# Mutating a minibinder against a bacterial DUF7336 protein

The target was a bacterial DUF7336 domain-containing protein, possibly represented by just one of its domains.

Target sequence: MSKVYLLEHTVDDKPERMKIIGIFSSENDAKKAIEQLSSKQGFESTKNGFNIDEYELDKLNWSEGFVL

Starting minibinder, 79 residues: SNMSKDELIAAIAENFQEIIKRHRRRLGLPSDEVEVSYSELPKYSKEQLERLLELTQSYLAAGDGDFAAFAVAWAAIAS

Predicted starting complex, target first:
């Protein structure tokens, strides 16, 4: 099972100004990145703009790629 | 490749913006005004950036790509 976490940041609920921080292989790594960025000057008003989106590849769907 | 690291980053970011617009469009979200940047790109090696660029180009060329599969492949390269 492979899960990945897309970390994004937006300002003032304006998704048109989205920054992609990174794609991480664990939720903890994405949260660590949030902590590191949140501790920097200039992020005080934007801490609420961080979002983590989870994506999962469905391993059980092999039938279409495995034809006999 | 003859591309500098900065050139690779710019090309990946441009392709990634289009990929995100397609992803949002498939979700029914606003996509025409989205401005995307990827702040982790400078942390990757030149070799990783070359593979990431190739991944983004392949995704865009396919036209019907699965974003989850793209994101998993990205994470494998960036690990």
């Amino acid at each position: 099972m492979s899960k990945v976490y897309l970390l994004e940041h937006t300002v003032d609920d304006k998704p048109e100004r989205m920054k992609i921080i990174g794609i991480f292989s664990s939720e903890n790594d994405a949260k660590k990145a949030i902590e590191q960025l949140s501790s920097k000057q200039g992020f005080e008003s934007t801490k609420n703009g961080f979002n983590i989106d989870e994506y999962e590849l469905d391993k059980l769907n092999w039938s279409e790629g495995f034809v006999l | 490749s003859n591309m500098s690291k900065d050139e690779l980053i710019a090309a990946i970011a441009e392709n990634f913006q289009e990929i995100i617009k397609r992803h949002r469009r498939r979700l029914g979200l606003p996509s025409d005004e989205v401005e995307v940047s990827y702040s982790e790109l400078p942390k990757y090696s030149k070799e990783q950036l070359e593979r990431l660029l190739e991944l983004t180009q392949s995704y865009l060329a396919a036209g019907d790509g699965d974003f989850a599969a793209f994101a998993v492949a990205w994470a494998a390269i960036a690990s």

The site centred on an exposed target strand, Met18 to Phe24, with hydrophobic side chains and backbone groups available for hydrogen bonding. Glu16 and Arg17 preceded it, and Val4, Tyr55 and Leu57 lay nearby.

All structures and outcomes here were computed, and none was confirmed by experiment. Each round mutated the template, meaning the best binder so far.

Round 1. F16K and R24H altered the binder's first helix, where Phe16 rested against target Ile20 and Ile23, and Arg24 grazed target Pro15 and Met18. The model rated the variant much less likely to bind and could not place it reliably. Putting a charged lysine against two isoleucines was a plausible cause, although neither mutation was tested alone.

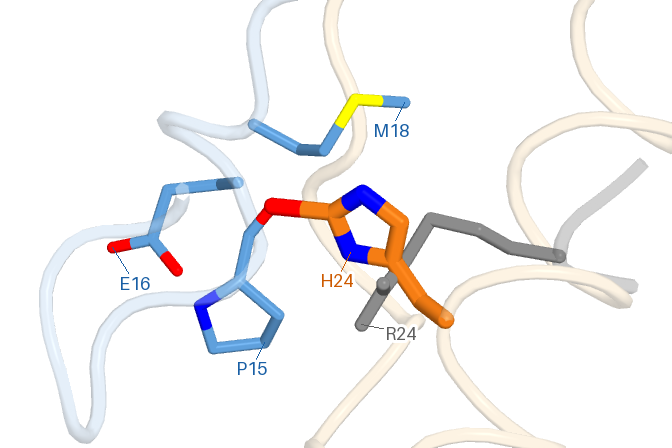
R24H near target Pro15, Glu16 and Met18, with the old side chain gray, the new one orange and target residues blue. Only one of the repeated predictions is pictured each time, with dashes for its possible hydrogen bonds; the discussion ignores those that don't recur across predictions.

Round 2. S37R replaced a binder loop serine whose backbone hydrogen-bonded to that of target Ile20. Binding became less likely, by the model, and no dependable pose emerged. A large side chain may have been hard to accommodate where the two backbones met.

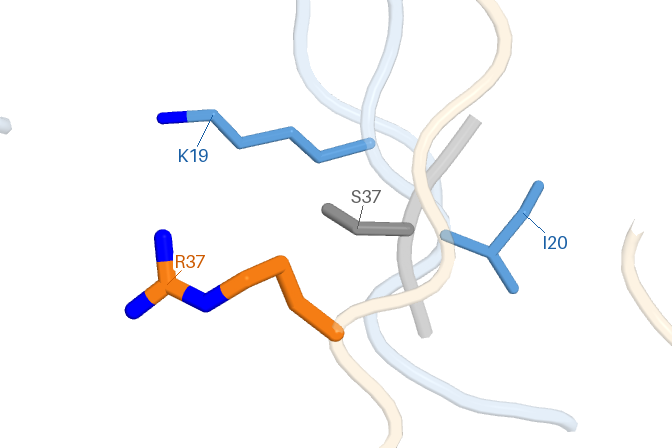
S37R beside target Lys19 and Ile20.

Round 3. E40A shortened a glutamate in the same loop that lay against target Ile21. This variant was predicted less likely to bind, and its placement was uncertain. Glutamate's methylene groups can cover hydrophobic surface, and losing that cover may have mattered in this setting.

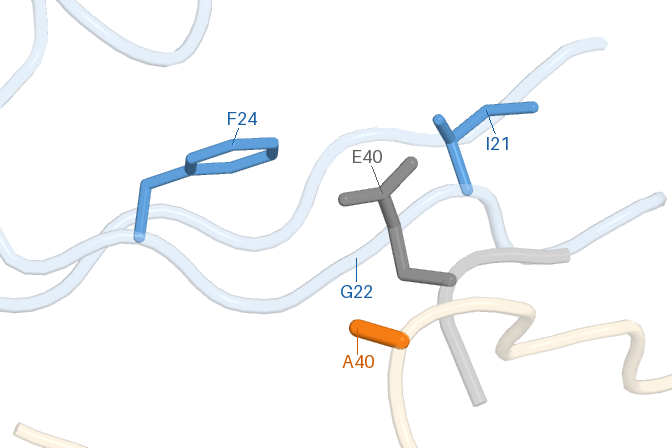
E40A near target Ile21, Gly22 and Phe24.

Round 4. H23I removed a first-helix histidine that touched and hydrogen-bonded to target Tyr55, while E35K reversed a charge on the binder's strand, which paired with target Glu16 and Met18. The predicted likelihood of binding fell sharply, leaving no trustworthy pose. The lost hydrogen bond or repulsion from target Arg17 and Lys19 could have been responsible.

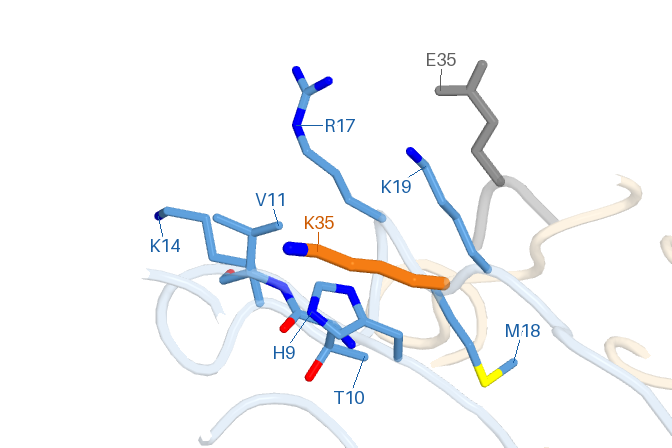
E35K, overlaid on the template's pose, near target Arg17, Met18 and Lys19.

Round 5. A68I enlarged a third-helix alanine that only brushed target Tyr55 and Glu56. The model judged the result less likely to bind. With no reliable pose, the cause was unclear, though isoleucine may have been too bulky here.

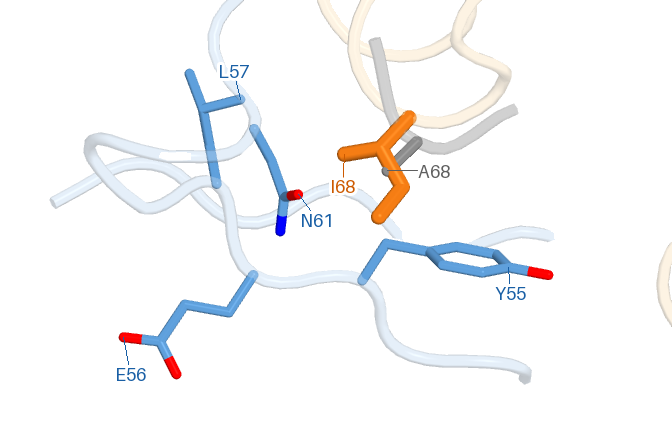
A68I facing target Tyr55, Glu56 and Leu57.

Round 6. Q17E, S39D and E40A were combined. Binder Gln17 had no lasting target contact, Ser39 made a backbone hydrogen bond with target Ile20, and Glu40 touched target Ile21. The variant was about as likely to bind as the template, by the model, and was not kept. None of the new residues held a steady contact, and binder Val36 and Tyr38 lost interactions too. The contacts did not explain why this trio was tolerated when E40A alone was not.

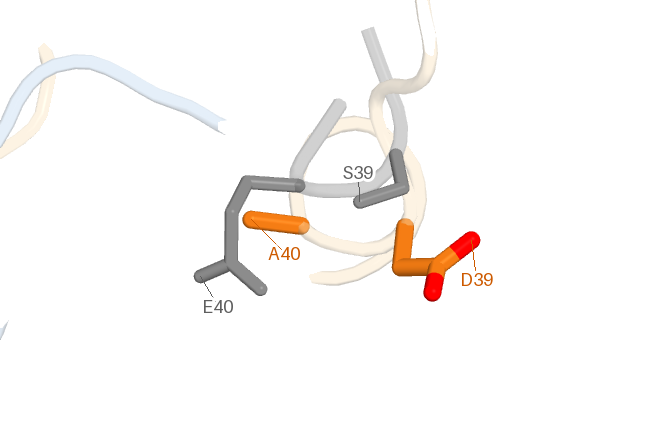
S39D and E40A, with the old binder overlaid on the new pose and no target residue close enough to draw.

Round 7. A71L lengthened a third-helix alanine that scarcely reached target Val4 and Ile23. By the model, the variant was more likely to bind, and it became the template. Leu71 nestled against target Val4, Ile23 and Tyr55, apparently filling a hydrophobic hollow that alanine had left open. Binder Glu35 also gained a salt bridge to target Arg17, and binder Ala68 met target Leu57, while a hydrogen bond from binder Tyr38 disappeared.

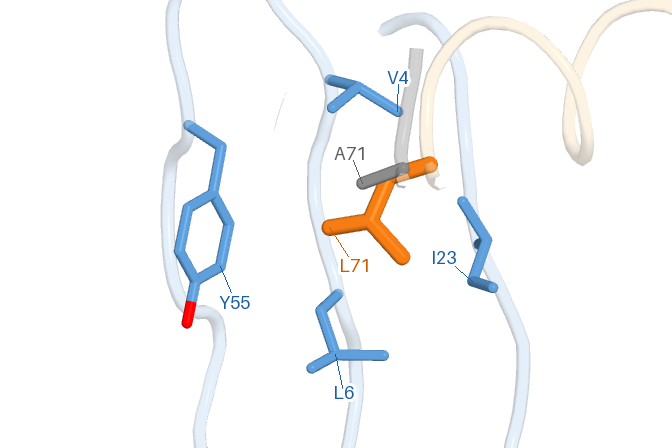
A71L among target Val4, Leu6, Ile23 and Tyr55.

Round 8. F16L, I20M and A68V changed three helical positions. Binder Phe16 had started against target Ile20 and Ile23, binder Ile20 grazed target Met18, and binder Ala68 touched target Leu57. The predicted likelihood of binding rose, and all three were carried forward. In a shifted pose, Leu16 made little contact, Met20 lay across target Met18 and Ile20, and Val68 covered target Tyr55 and Leu57. Binder Arg24 settled against target Met18, His23 let go of target Tyr55, and Glu33 approached the like-charged target Glu16. A better hydrophobic fit seemed likely, but no single mutation could be credited.

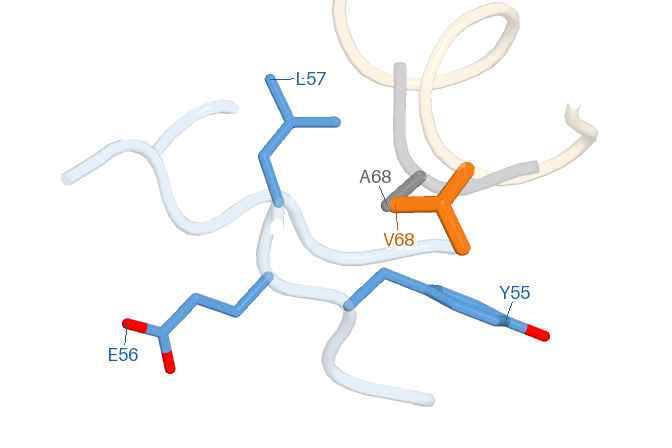
A68V beside target Tyr55, Glu56 and Leu57.

Round 9. R22Q removed a charge from a first-helix position with no persistent target contact. The modelled likelihood of binding was essentially unchanged, and the template stayed. Gln22 also remained clear of the target, which probably explained the indifference.

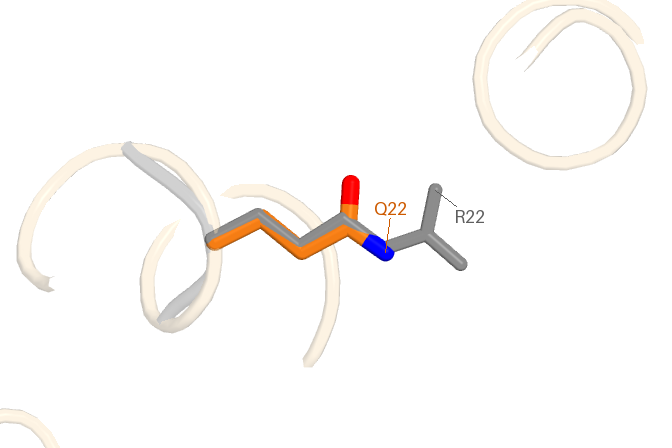
R22Q, with no target residue close enough to draw.

Round 10. E40Y put an aromatic ring in place of the loop glutamate, now resting on target Ile21 and Phe24. The model found this variant less likely to bind. Tyr40 kept both contacts and added target Ala33, so the contacts alone did not account for the decline. Glutamate's flexibility or charge may have suited this spot better.

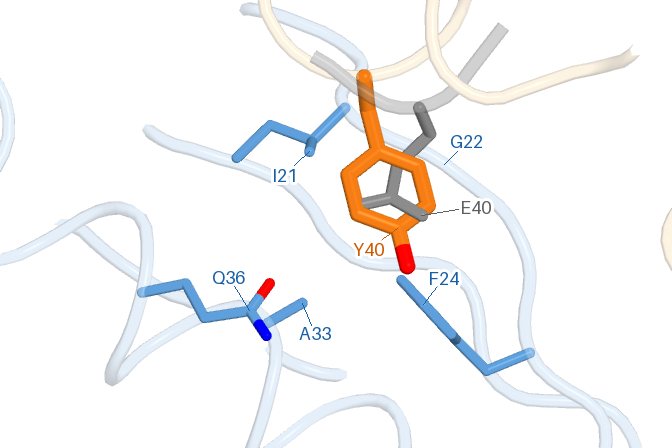
E40Y near target Ile21, Phe24, Ala33 and Gln36.

Round 11. P30L, E40A and L71F came together. In the binder's loops, Pro30 touched target Glu16, and Glu40 touched target Ile21 and Phe24; helical Leu71 met target Ile23 and Tyr55. Binding was predicted to be less likely. The binder adopted a different pose, with backbone hydrogen bonds linking Leu30 to target Gln41 and Ala40 to target Ser25. Phe71 contacted target Val4, Leu6, Ile23 and Tyr55. The larger ring or the altered loops may have disfavored the earlier arrangement.

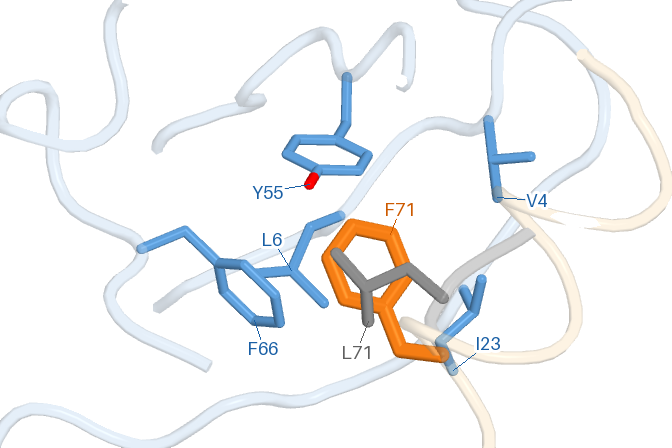
L71F among target Val4, Leu6, Ile23, Tyr55 and Phe66.

Round 12. M20V, R24Q and V36I altered the binder's first helix and strand. Met20 covered target Met18 and Ile20, Arg24 leaned on target Met18, and Val36 touched target Ile20. The variant was far less likely to bind, by the model, and had no dependable pose. Shortening two long side chains may have uncovered this hydrophobic patch, although crowding by Ile36 was also possible.

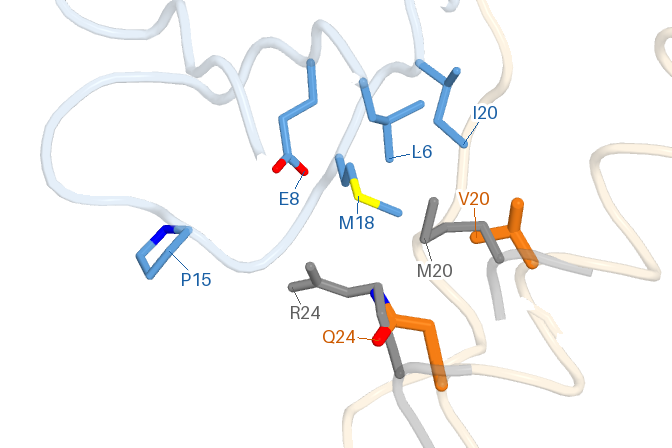
M20V and R24Q near target Pro15, Met18 and Ile20.

Round 13. E33G and W74Y each reduced a side chain. Binder Glu33, in a loop, sat near target Glu16, formed a salt bridge with target Arg17 and paired its backbone with target Met18. Third-helix Trp74 lay on target Gly22 and Ile23. The model rated the pair more likely to bind, making this the new template. Gly33 kept the backbone bond, and Tyr74 retained target Ile23. Binder Glu35 took over the salt bridge, Leu71 regained target Val4, and Ala75 reached target Phe24, while Met20, Pro30 and Val34 each lost a contact. Relief of charge repulsion or closer seating of the helix could have explained the gain.

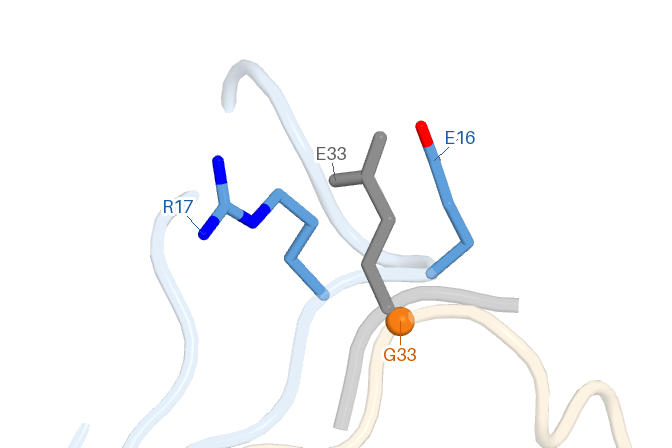
E33G beside target Glu16 and Arg17.

Round 14. E35S and A75G trimmed the binder's strand and third helix. Glu35 formed a salt bridge with target Arg17 and backbone bonds with target Met18 and Ile20; Ala75 touched target Ile23, Phe24 and Ser25. The predicted likelihood of binding hardly moved, and the template was retained. Ser35 lost the salt bridge but kept both backbone bonds, while Gly75 only skimmed the surface. Backbone pairing therefore seemed to matter more than the salt bridge.

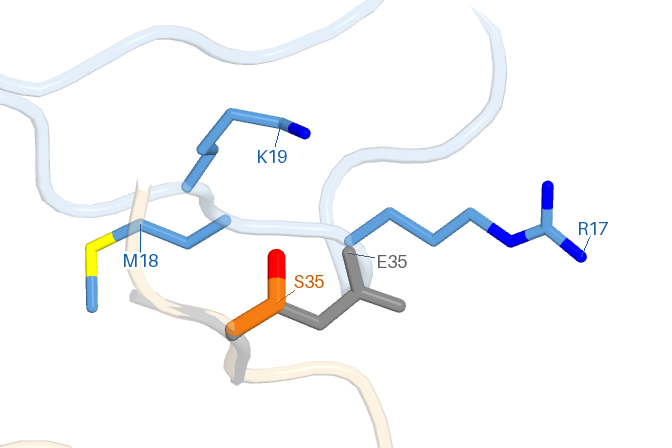
E35S alongside target Arg17, Met18 and Lys19.

Round 15. S37W replaced the loop serine, which now touched target Lys19 and Ile21 besides pairing with target Ile20. By the model, the variant was less likely to bind. Trp37 kept these interactions and reached target Phe43, but binder Glu35 lost its salt bridge, and Ala75 left target Ile23 and Phe24. As with arginine here, bulk may have disturbed the wider fit.

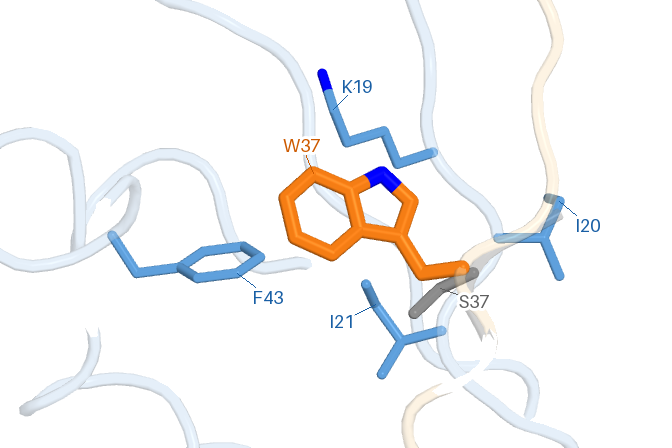
S37W near target Lys19, Ile20, Ile21 and Phe43.

Round 16. E35A and A75R revisited the binder glutamate that engaged target Arg17, Met18 and Ile20, and the alanine against target Ile23, Phe24 and Ser25. Binding became much less likely in the model, with no reliable placement. Since serine had been tolerated at 35, a large, charged arginine at the snug position 75 was the likelier cause, though it was not isolated.

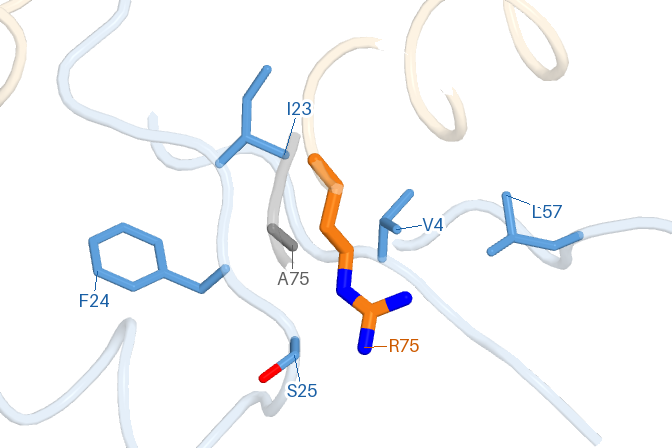
A75R near target Val4, Ile23, Phe24 and Ser25.

The best design came from round 13 and carried F16L, I20M, E33G, A68V, A71L and W74Y. The model placed it confidently and rated it far more likely to bind than the starting binder.

Final sequence: SNMSKDELIAAIAENLQEIMKRHRRRLGLPSDGVEVSYSELPKYSKEQLERLLELTQSYLAAGDGDFVAFLVAYAAIAS

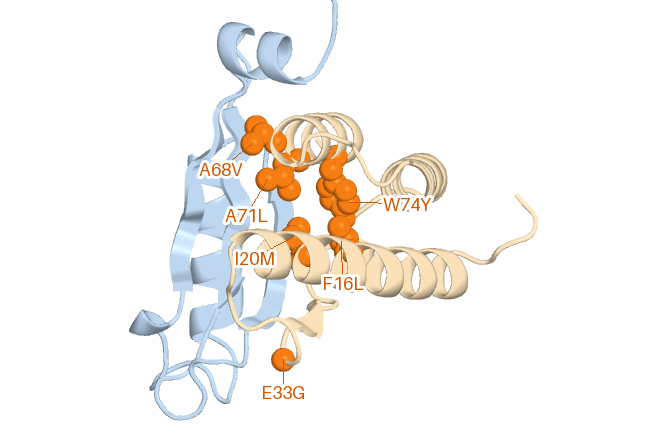
The whole final complex, with the target pale blue, the binder pale orange and side chains that differ from the start as orange spheres.

The predictions favored backbone pairing of binder positions 33, 35 and 37 with target Met18 and Ile20, with a small serine at 37 and probably no acid at 33 near target Glu16. Binder Met20 and Arg24 supplied long side chains over the same two strand residues, and glutamate was preferred at 40, against target Ile21 and Phe24.

On the binder's third helix, they favored moderately sized hydrophobic residues, most clearly Leu71 against target Val4, Ile23 and Tyr55. Phe67, Val68, Val72 and Tyr74 completed that face, and position 75 appeared to need a small residue. The choices to avoid were bulk at 37, tyrosine at 40 and isoleucine at 68, and, less certainly, positive charge at 16, 35 or 75.